The surface this binder covers, on a nuclear transport factor 2 family protein from Mesorhizobium, is made of a helix, several neighboring strands and the loops around them. The binder, a 91-residue minibinder, lays its first helix along this surface, with further contacts from a loop and two other helices.

Target: MDESCTWHTPGKSPIAGDYEGREATFGQFGRYGGETNGTFRADLLHVMASEDGRVVGVHRNTGERNGKRLDVLCCIVFDIKNGKVIDGREHFYDLYAWDAFWA

Starting binder: MWEEEEKKREKTRLEQKIAALELDMEMVEAFYVPSRERAEEEIEKIKGSDSPESKEEIKRLKSILEAYERMFKTDFPELYEELKEQLEALQ

Predicted starting complex, target first:
């Protein structure tokens, strides 16, 4: 991931936002593991690329938090330059479930 | 000429997939370190209990850690190597 990359988590939960830079982005990723007491998983199901090289990764996100259970699919659209990801944008199949989990 | 253009596009797609997979491995590792720490702390906290609930929780936490280790030791390396082999076959 590029040092100046950007990352976009949608929704209205406390973890939603536009994160600028590698440090902010990975800090947010660390919250997924830390706030689910080690139960968070993001299982990669597919990696797809368009003819112009746009990449989409499809993940199954699961976890447990505060008596709630998460099981949603997410598409992440990646922008890549010089062999490094410079932007990532998450698109959840069920954003309401994602927001409720992190509420 | 046409076939050469398709080969270049396929090389580009593979290179981009590899870059995304490399980030995906870094991202999952960022989940894993805090997850392992918290799971190990919880196991240590409750390991002296003999209740059915504590035993079941320990089993569940260990299963999650094993799944992470499978990802790093098997799943990611296999996909990464597969993409690298496909890219090499085009060169």
């Amino acid at each position: 991931m590029d040092e100046s990359c950007t990352w976009h988590t949608p929704g209205k939960s406390p973890i939603a936002g536009d994160y600028e830079g590698r440090e902010a982005t990975f800090g947010q990723f660390g919250r997924y593991g830390g706030e689910t007491n080690g139960t968070f998983r993001a299982d990669l199901l597919h990696v797809m690329a368009s003819e112009d090289g746009r990449v989409v990764g499809v993940h199954r996100n699961t976890g447990e938090r505060n008596g709630k259970r998460l099981d949603v699919l997410c598409c992440i659209v990646f922008d890549i330059k010089n062999g490094k990801v410079i932007d990532g944008r998450e698109h959840f199949y069920d954003l309401y479930a994602w927001d409720a989990f992190w509420a | 000429m046409w076939e050469e253009e398709e080969k270049k596009r396929e090389k580009t797609r593979l290179e981009q997939k590899i870059a995304a997979l490399e980030l995906d491995m870094e991202m999952v590792e960022a989940f894993y370190v805090p997850s392992r720490e918290r799971a190990e702390e919880e196991i240590e906290k409750i390991k002296g209990s003999d209740s059915p609930e504590s035993k079941e929780e320990i089993k569940r936490l260990k299963s999650i850690l094993e799944a992470y280790e499978r990802m790093f030791k098997t799943d990611f390396p296999e996909l990464y190597e597969e993409l690298k082999e496909q890219l090499e076959a085009l060169q």

All structures and changes in binding described here come from calculation, and none has been tested at the bench. Each step makes one substitution in the best design so far and is judged against that design.

The first step, L23F, replaces a leucine in the binder's first helix that rests against the target's M1, W7, F26, F78 and V85. Computed binding goes up, and F23 is carried forward. The phenylalanine keeps all these neighbors and also reaches the target's F29. A broad ring probably fills this aromatic hollow more completely than leucine does.

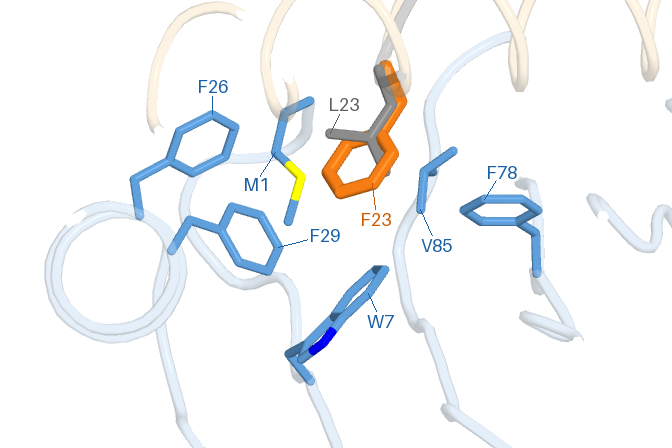
L23F among the target's W7, F26, F29 and F78, with the old side chain gray, the new one orange and target residues blue. In every panel, a dashed line is a polar contact in that particular model; the text follows the consensus of the predictions, so the two can differ.

Earlier in the same helix, R13I replaces an arginine that lies against the target's A49 and S50. The design ranks about the same, so R13 stays. Isoleucine touches A49 and E51, while the binder's Q16 loses its hydrogen bond to the backbone of target G53 and other hydrogen bonds form farther along the interface. The gains and losses may cancel.

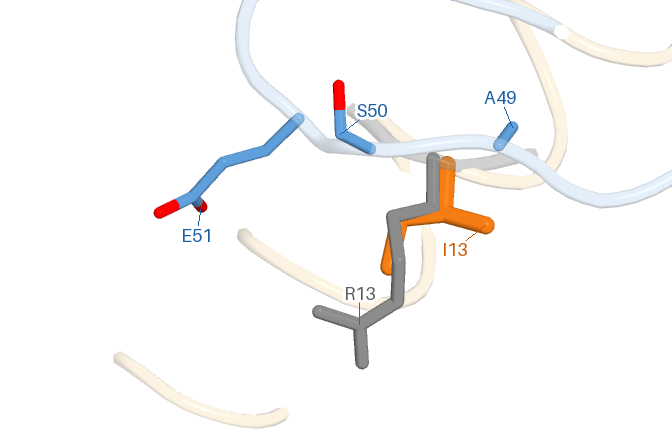
R13I beside the target's A49, S50 and E51.

A19T enlarges an alanine of the first helix that sits against the target's I80 and G83. The calculation shows no real preference, and alanine is retained. Threonine keeps both contacts and adds target K84, although the hydrogen bond from binder Q16 is lost. There seems to be room for a small neutral branch, but no benefit from it.

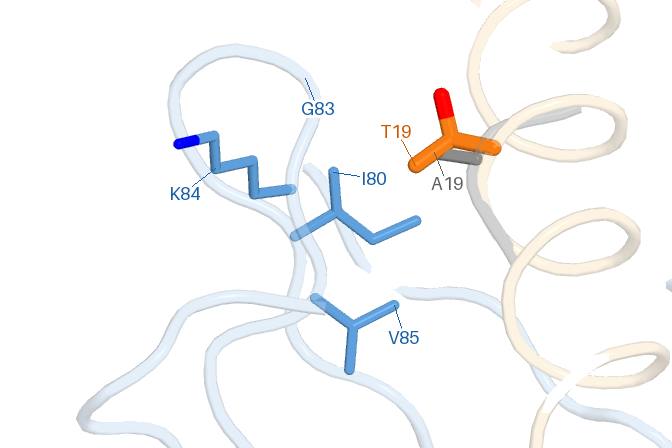
A19T near the target's I80, G83 and K84.

Its neighbor, which contacts the target's V55 and F78, is changed by A20P. This ranks far worse and is dropped. Proline touches F78 and I80 but leaves V55, and the binder's R13 and Q16 also lose contacts. Lacking a backbone NH, proline probably distorts the helix where it lies close to the target's strands.

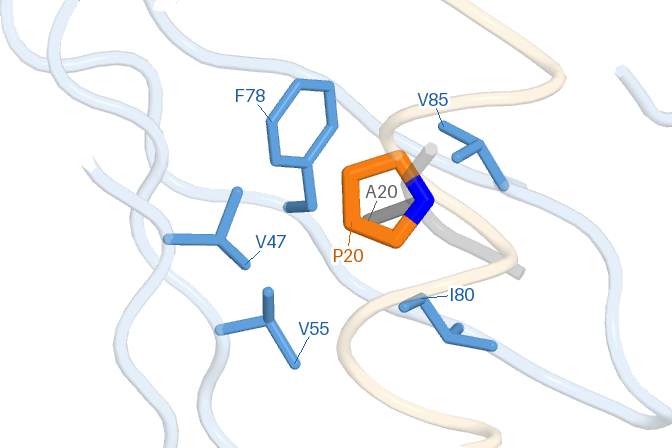
A20P with the target's V55, F78 and I80.

K17G removes a side chain that stretches from the first helix across the target's V47, M48 and A49. Computed binding falls sharply, so lysine remains. Glycine only grazes V47, and binder R13 slips off target S50. The likely costs are the loss of nonpolar packing from lysine's carbon chain and a more flexible helix.

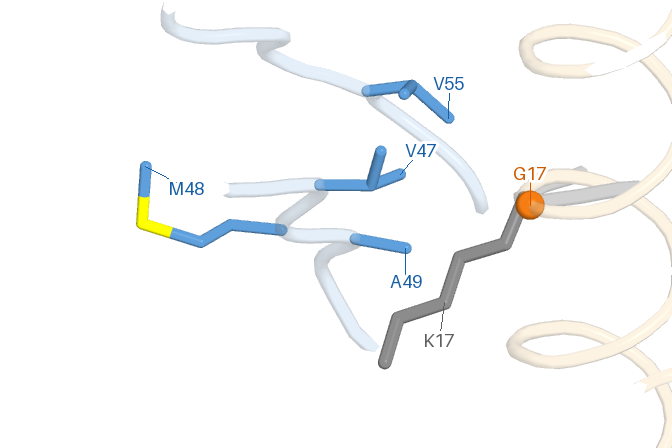
K17G opposite the target's V47, M48 and A49.

In the binder's second helix, R38Y exchanges an arginine that touches the target's G34 and hydrogen-bonds to its N37. The ranking hardly moves, and the substitution is set aside. Tyrosine lies against N37 without the hydrogen bond, which suggests that this bond contributes little overall.

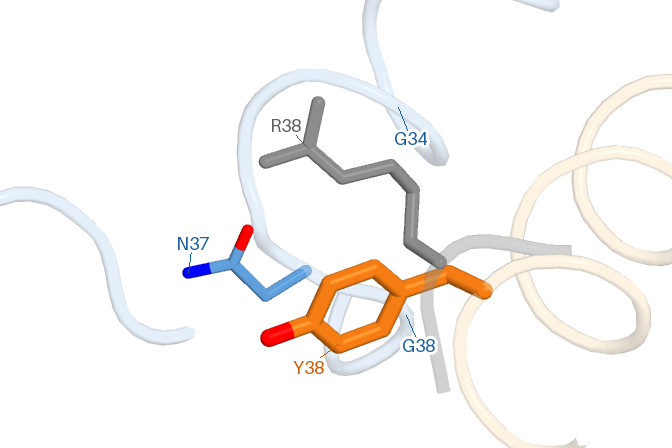
R38Y next to the target's G34, N37 and G38.

R60Q, in the third helix, replaces an arginine that forms a salt bridge with the target's E64. Computed binding is essentially unchanged, and R60 is kept. Glutamine finds no lasting partner on the target. An ion pair at the edge of an interface competes with water, which may be why this one is dispensable.

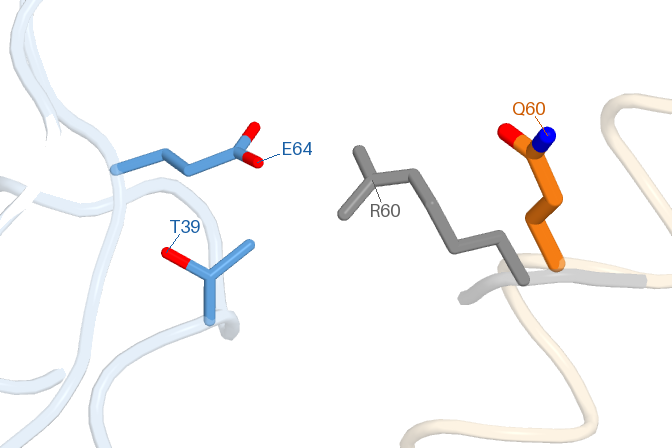
R60Q with the target's T39 and E64.

K17I returns to the binder lysine that covers the target's V47, M48 and A49. The two designs rank about level, and the lysine stays. Isoleucine holds on to V47 and A49. Taken with the glycine result, this suggests that the position needs a side chain to pack with, while the positive charge is optional.

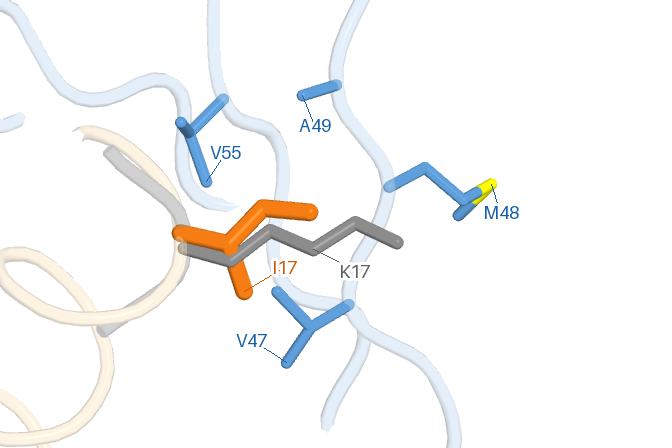
K17I against the target's V47, M48 and A49.

F23M puts a flexible chain in place of the binder's ring among target M1, W7, F26, F29, F78 and V85. The calculation disfavors it, leaving F23 in place. Methionine touches the same residues, so the identity of the neighbors does not explain the difference. A flat, rigid ring probably fits them better than either leucine or methionine.

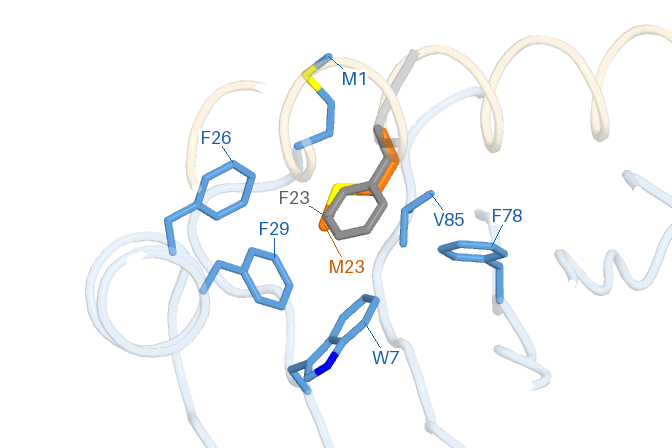
F23M among the target's W7, F26, F29 and F78.

A19E introduces an acid where the binder's alanine meets target I80 and G83. Computed binding goes down, and the substitution is discarded. Glutamate keeps G83 but loses I80. Since threonine is tolerated here, the trouble is probably a longer, charged side chain that cannot settle against the nonpolar isoleucine.

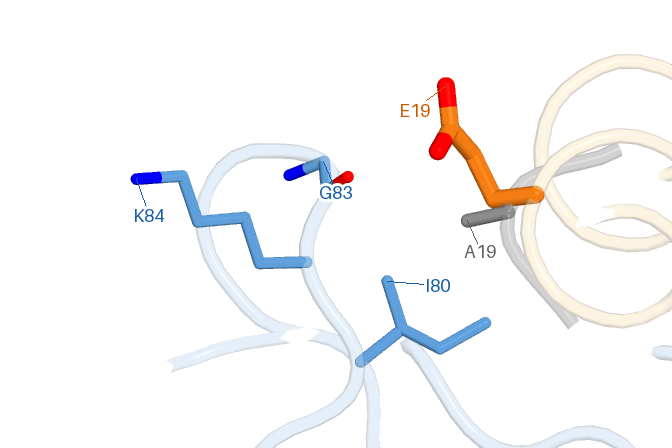
A19E near the target's I80, G83 and K84.

L21M alters a leucine of the first helix that only brushes the target's L44. It is neither favored nor disfavored by the calculation and is not adopted. Methionine does pack against L44, as does the binder's F76, but contacts with target G34, G38 and T39 disappear. Closer packing on one side may be offset by loosening on the other.

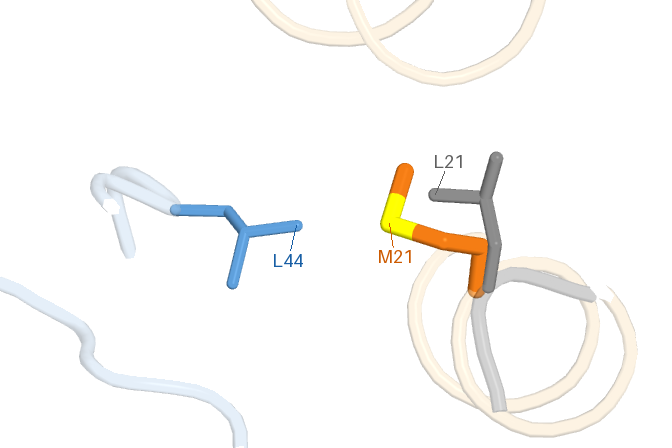
L21M beside the target's L44.

M27T shortens a methionine that reaches from the first helix to the target's W7, F29 and I76. The design ranks much worse, so M27 is retained. Of these partners, threonine touches only F29. It appears too short to fill the hydrophobic recess, and its branched shape is also less suited to a helix.

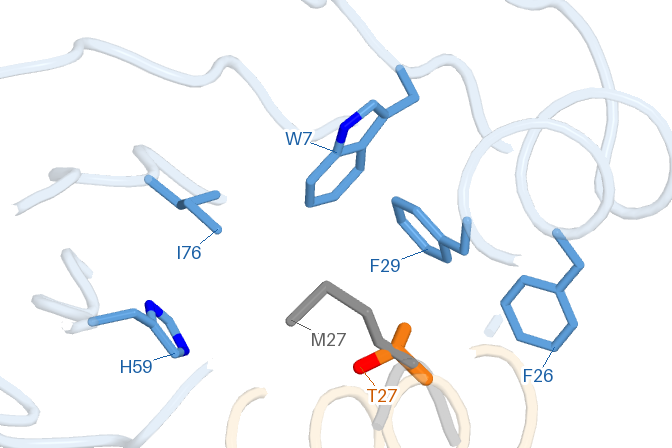
M27T with the target's W7, F29 and I76.

E26Q neutralizes a glutamate of the first helix that lies on the target's F26 and forms a salt bridge with its R22. The calculation favors the amide, and Q26 joins F23 in the best design so far. Glutamine still rests on F26 and now hydrogen-bonds to R22. A neutral group may be easier to strip of water beside an aromatic ring, while still giving the arginine a partner.

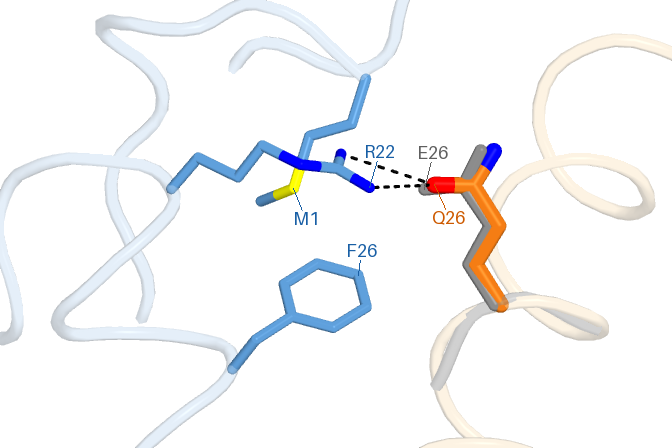
E26Q by the target's R22 and F26.

M27E places a carboxylate at the binder position that contacts target W7, F29 and I76. Computed binding drops steeply, and methionine again stays. The calculation cannot place this binder with confidence, so no new contacts can be described. Burying a charge among nonpolar residues is probably costly, and both substitutions here point to a need for a long hydrophobic side chain.

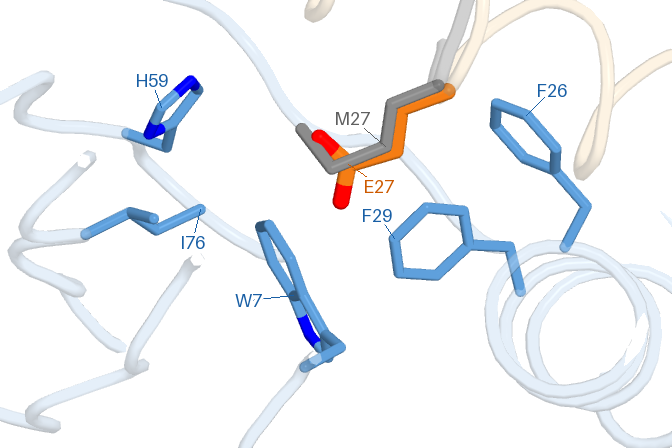
M27E with the target's W7, F29 and I76.

In the loop after the binder's first helix, S35A removes the hydroxyl of a serine that touches the target's G38. It ranks worse and is not kept. Alanine contacts both G38 and G33 of the target, while the binder's P34 loses G33. These small shifts give no clear explanation, though the hydroxyl may help shape the loop.

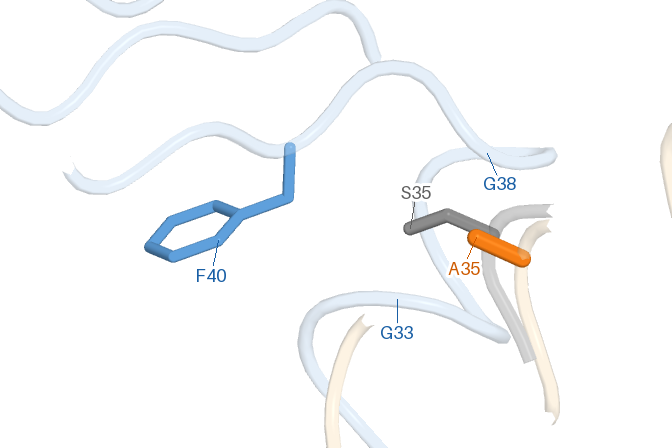
S35A near the target's G33, G38 and F40.

R38E reverses the charge of the second-helix arginine that lies against the target's G34 and N37. Computed binding rises, and E38 is kept. The glutamate has no steady contact with the target, but the nearby loop shifts: binder Y32 meets target R41 and binder V33 settles on target G33 and G34, while binder A30 and P34 lose contacts. The gain is probably indirect. Because tyrosine makes little difference here, it may owe something to the negative charge as well as to the removal of arginine.

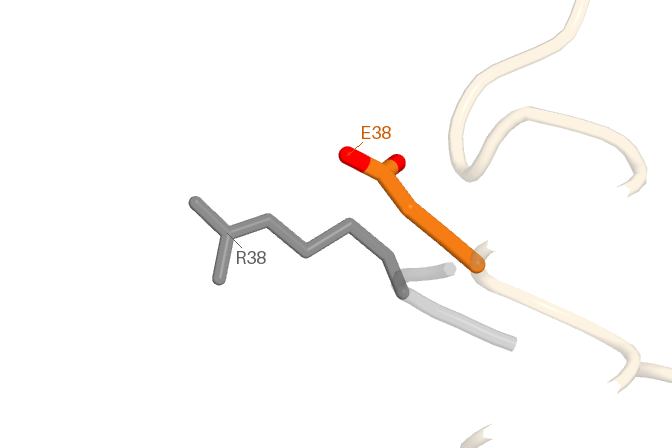
R38E, with the old binder laid onto the new pose and no target residue close enough to be drawn.

The best design overall carries L23F, E26Q and R38E. It ranks far better than the starting binder, and its interface is predicted with confidence.

Final binder: MWEEEEKKREKTRLEQKIAALEFDMQMVEAFYVPSREEAEEEIEKIKGSDSPESKEEIKRLKSILEAYERMFKTDFPELYEELKEQLEALQ

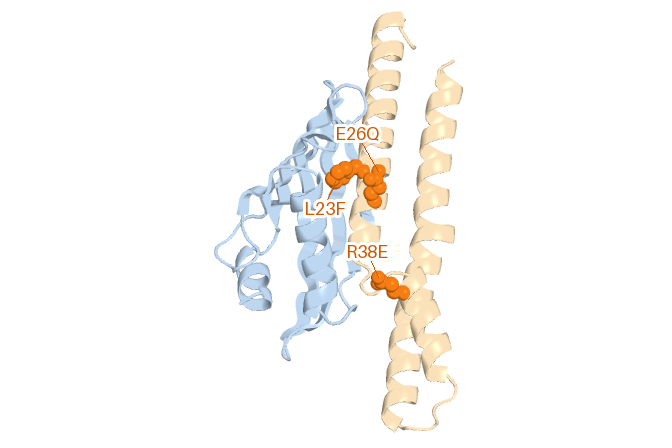
The final complex, with the target pale blue, the binder pale orange and the side chains changed by L23F, E26Q and R38E as orange spheres.

For this target, the predictions favor a well-formed helix that fills the hydrophobic patch around its W7, F26, F29, I76 and F78. On the binder, that means an aromatic ring at position 23, a long nonpolar side chain at 27, and a neutral hydrogen-bonding residue at 26 facing target R22. Position 17 needs enough side chain to cover target V47 and A49, position 19 suits a small neutral residue, and alanine fits at 20. At the rim, serine is preferred to alanine at 35 and glutamate to arginine or tyrosine at 38, while positions 13, 21 and 60 tolerate the substitutions tried. The calculations argue against glycine at 17, proline at 20, a short polar residue at 27, and an acid at 19 or, especially, at 27.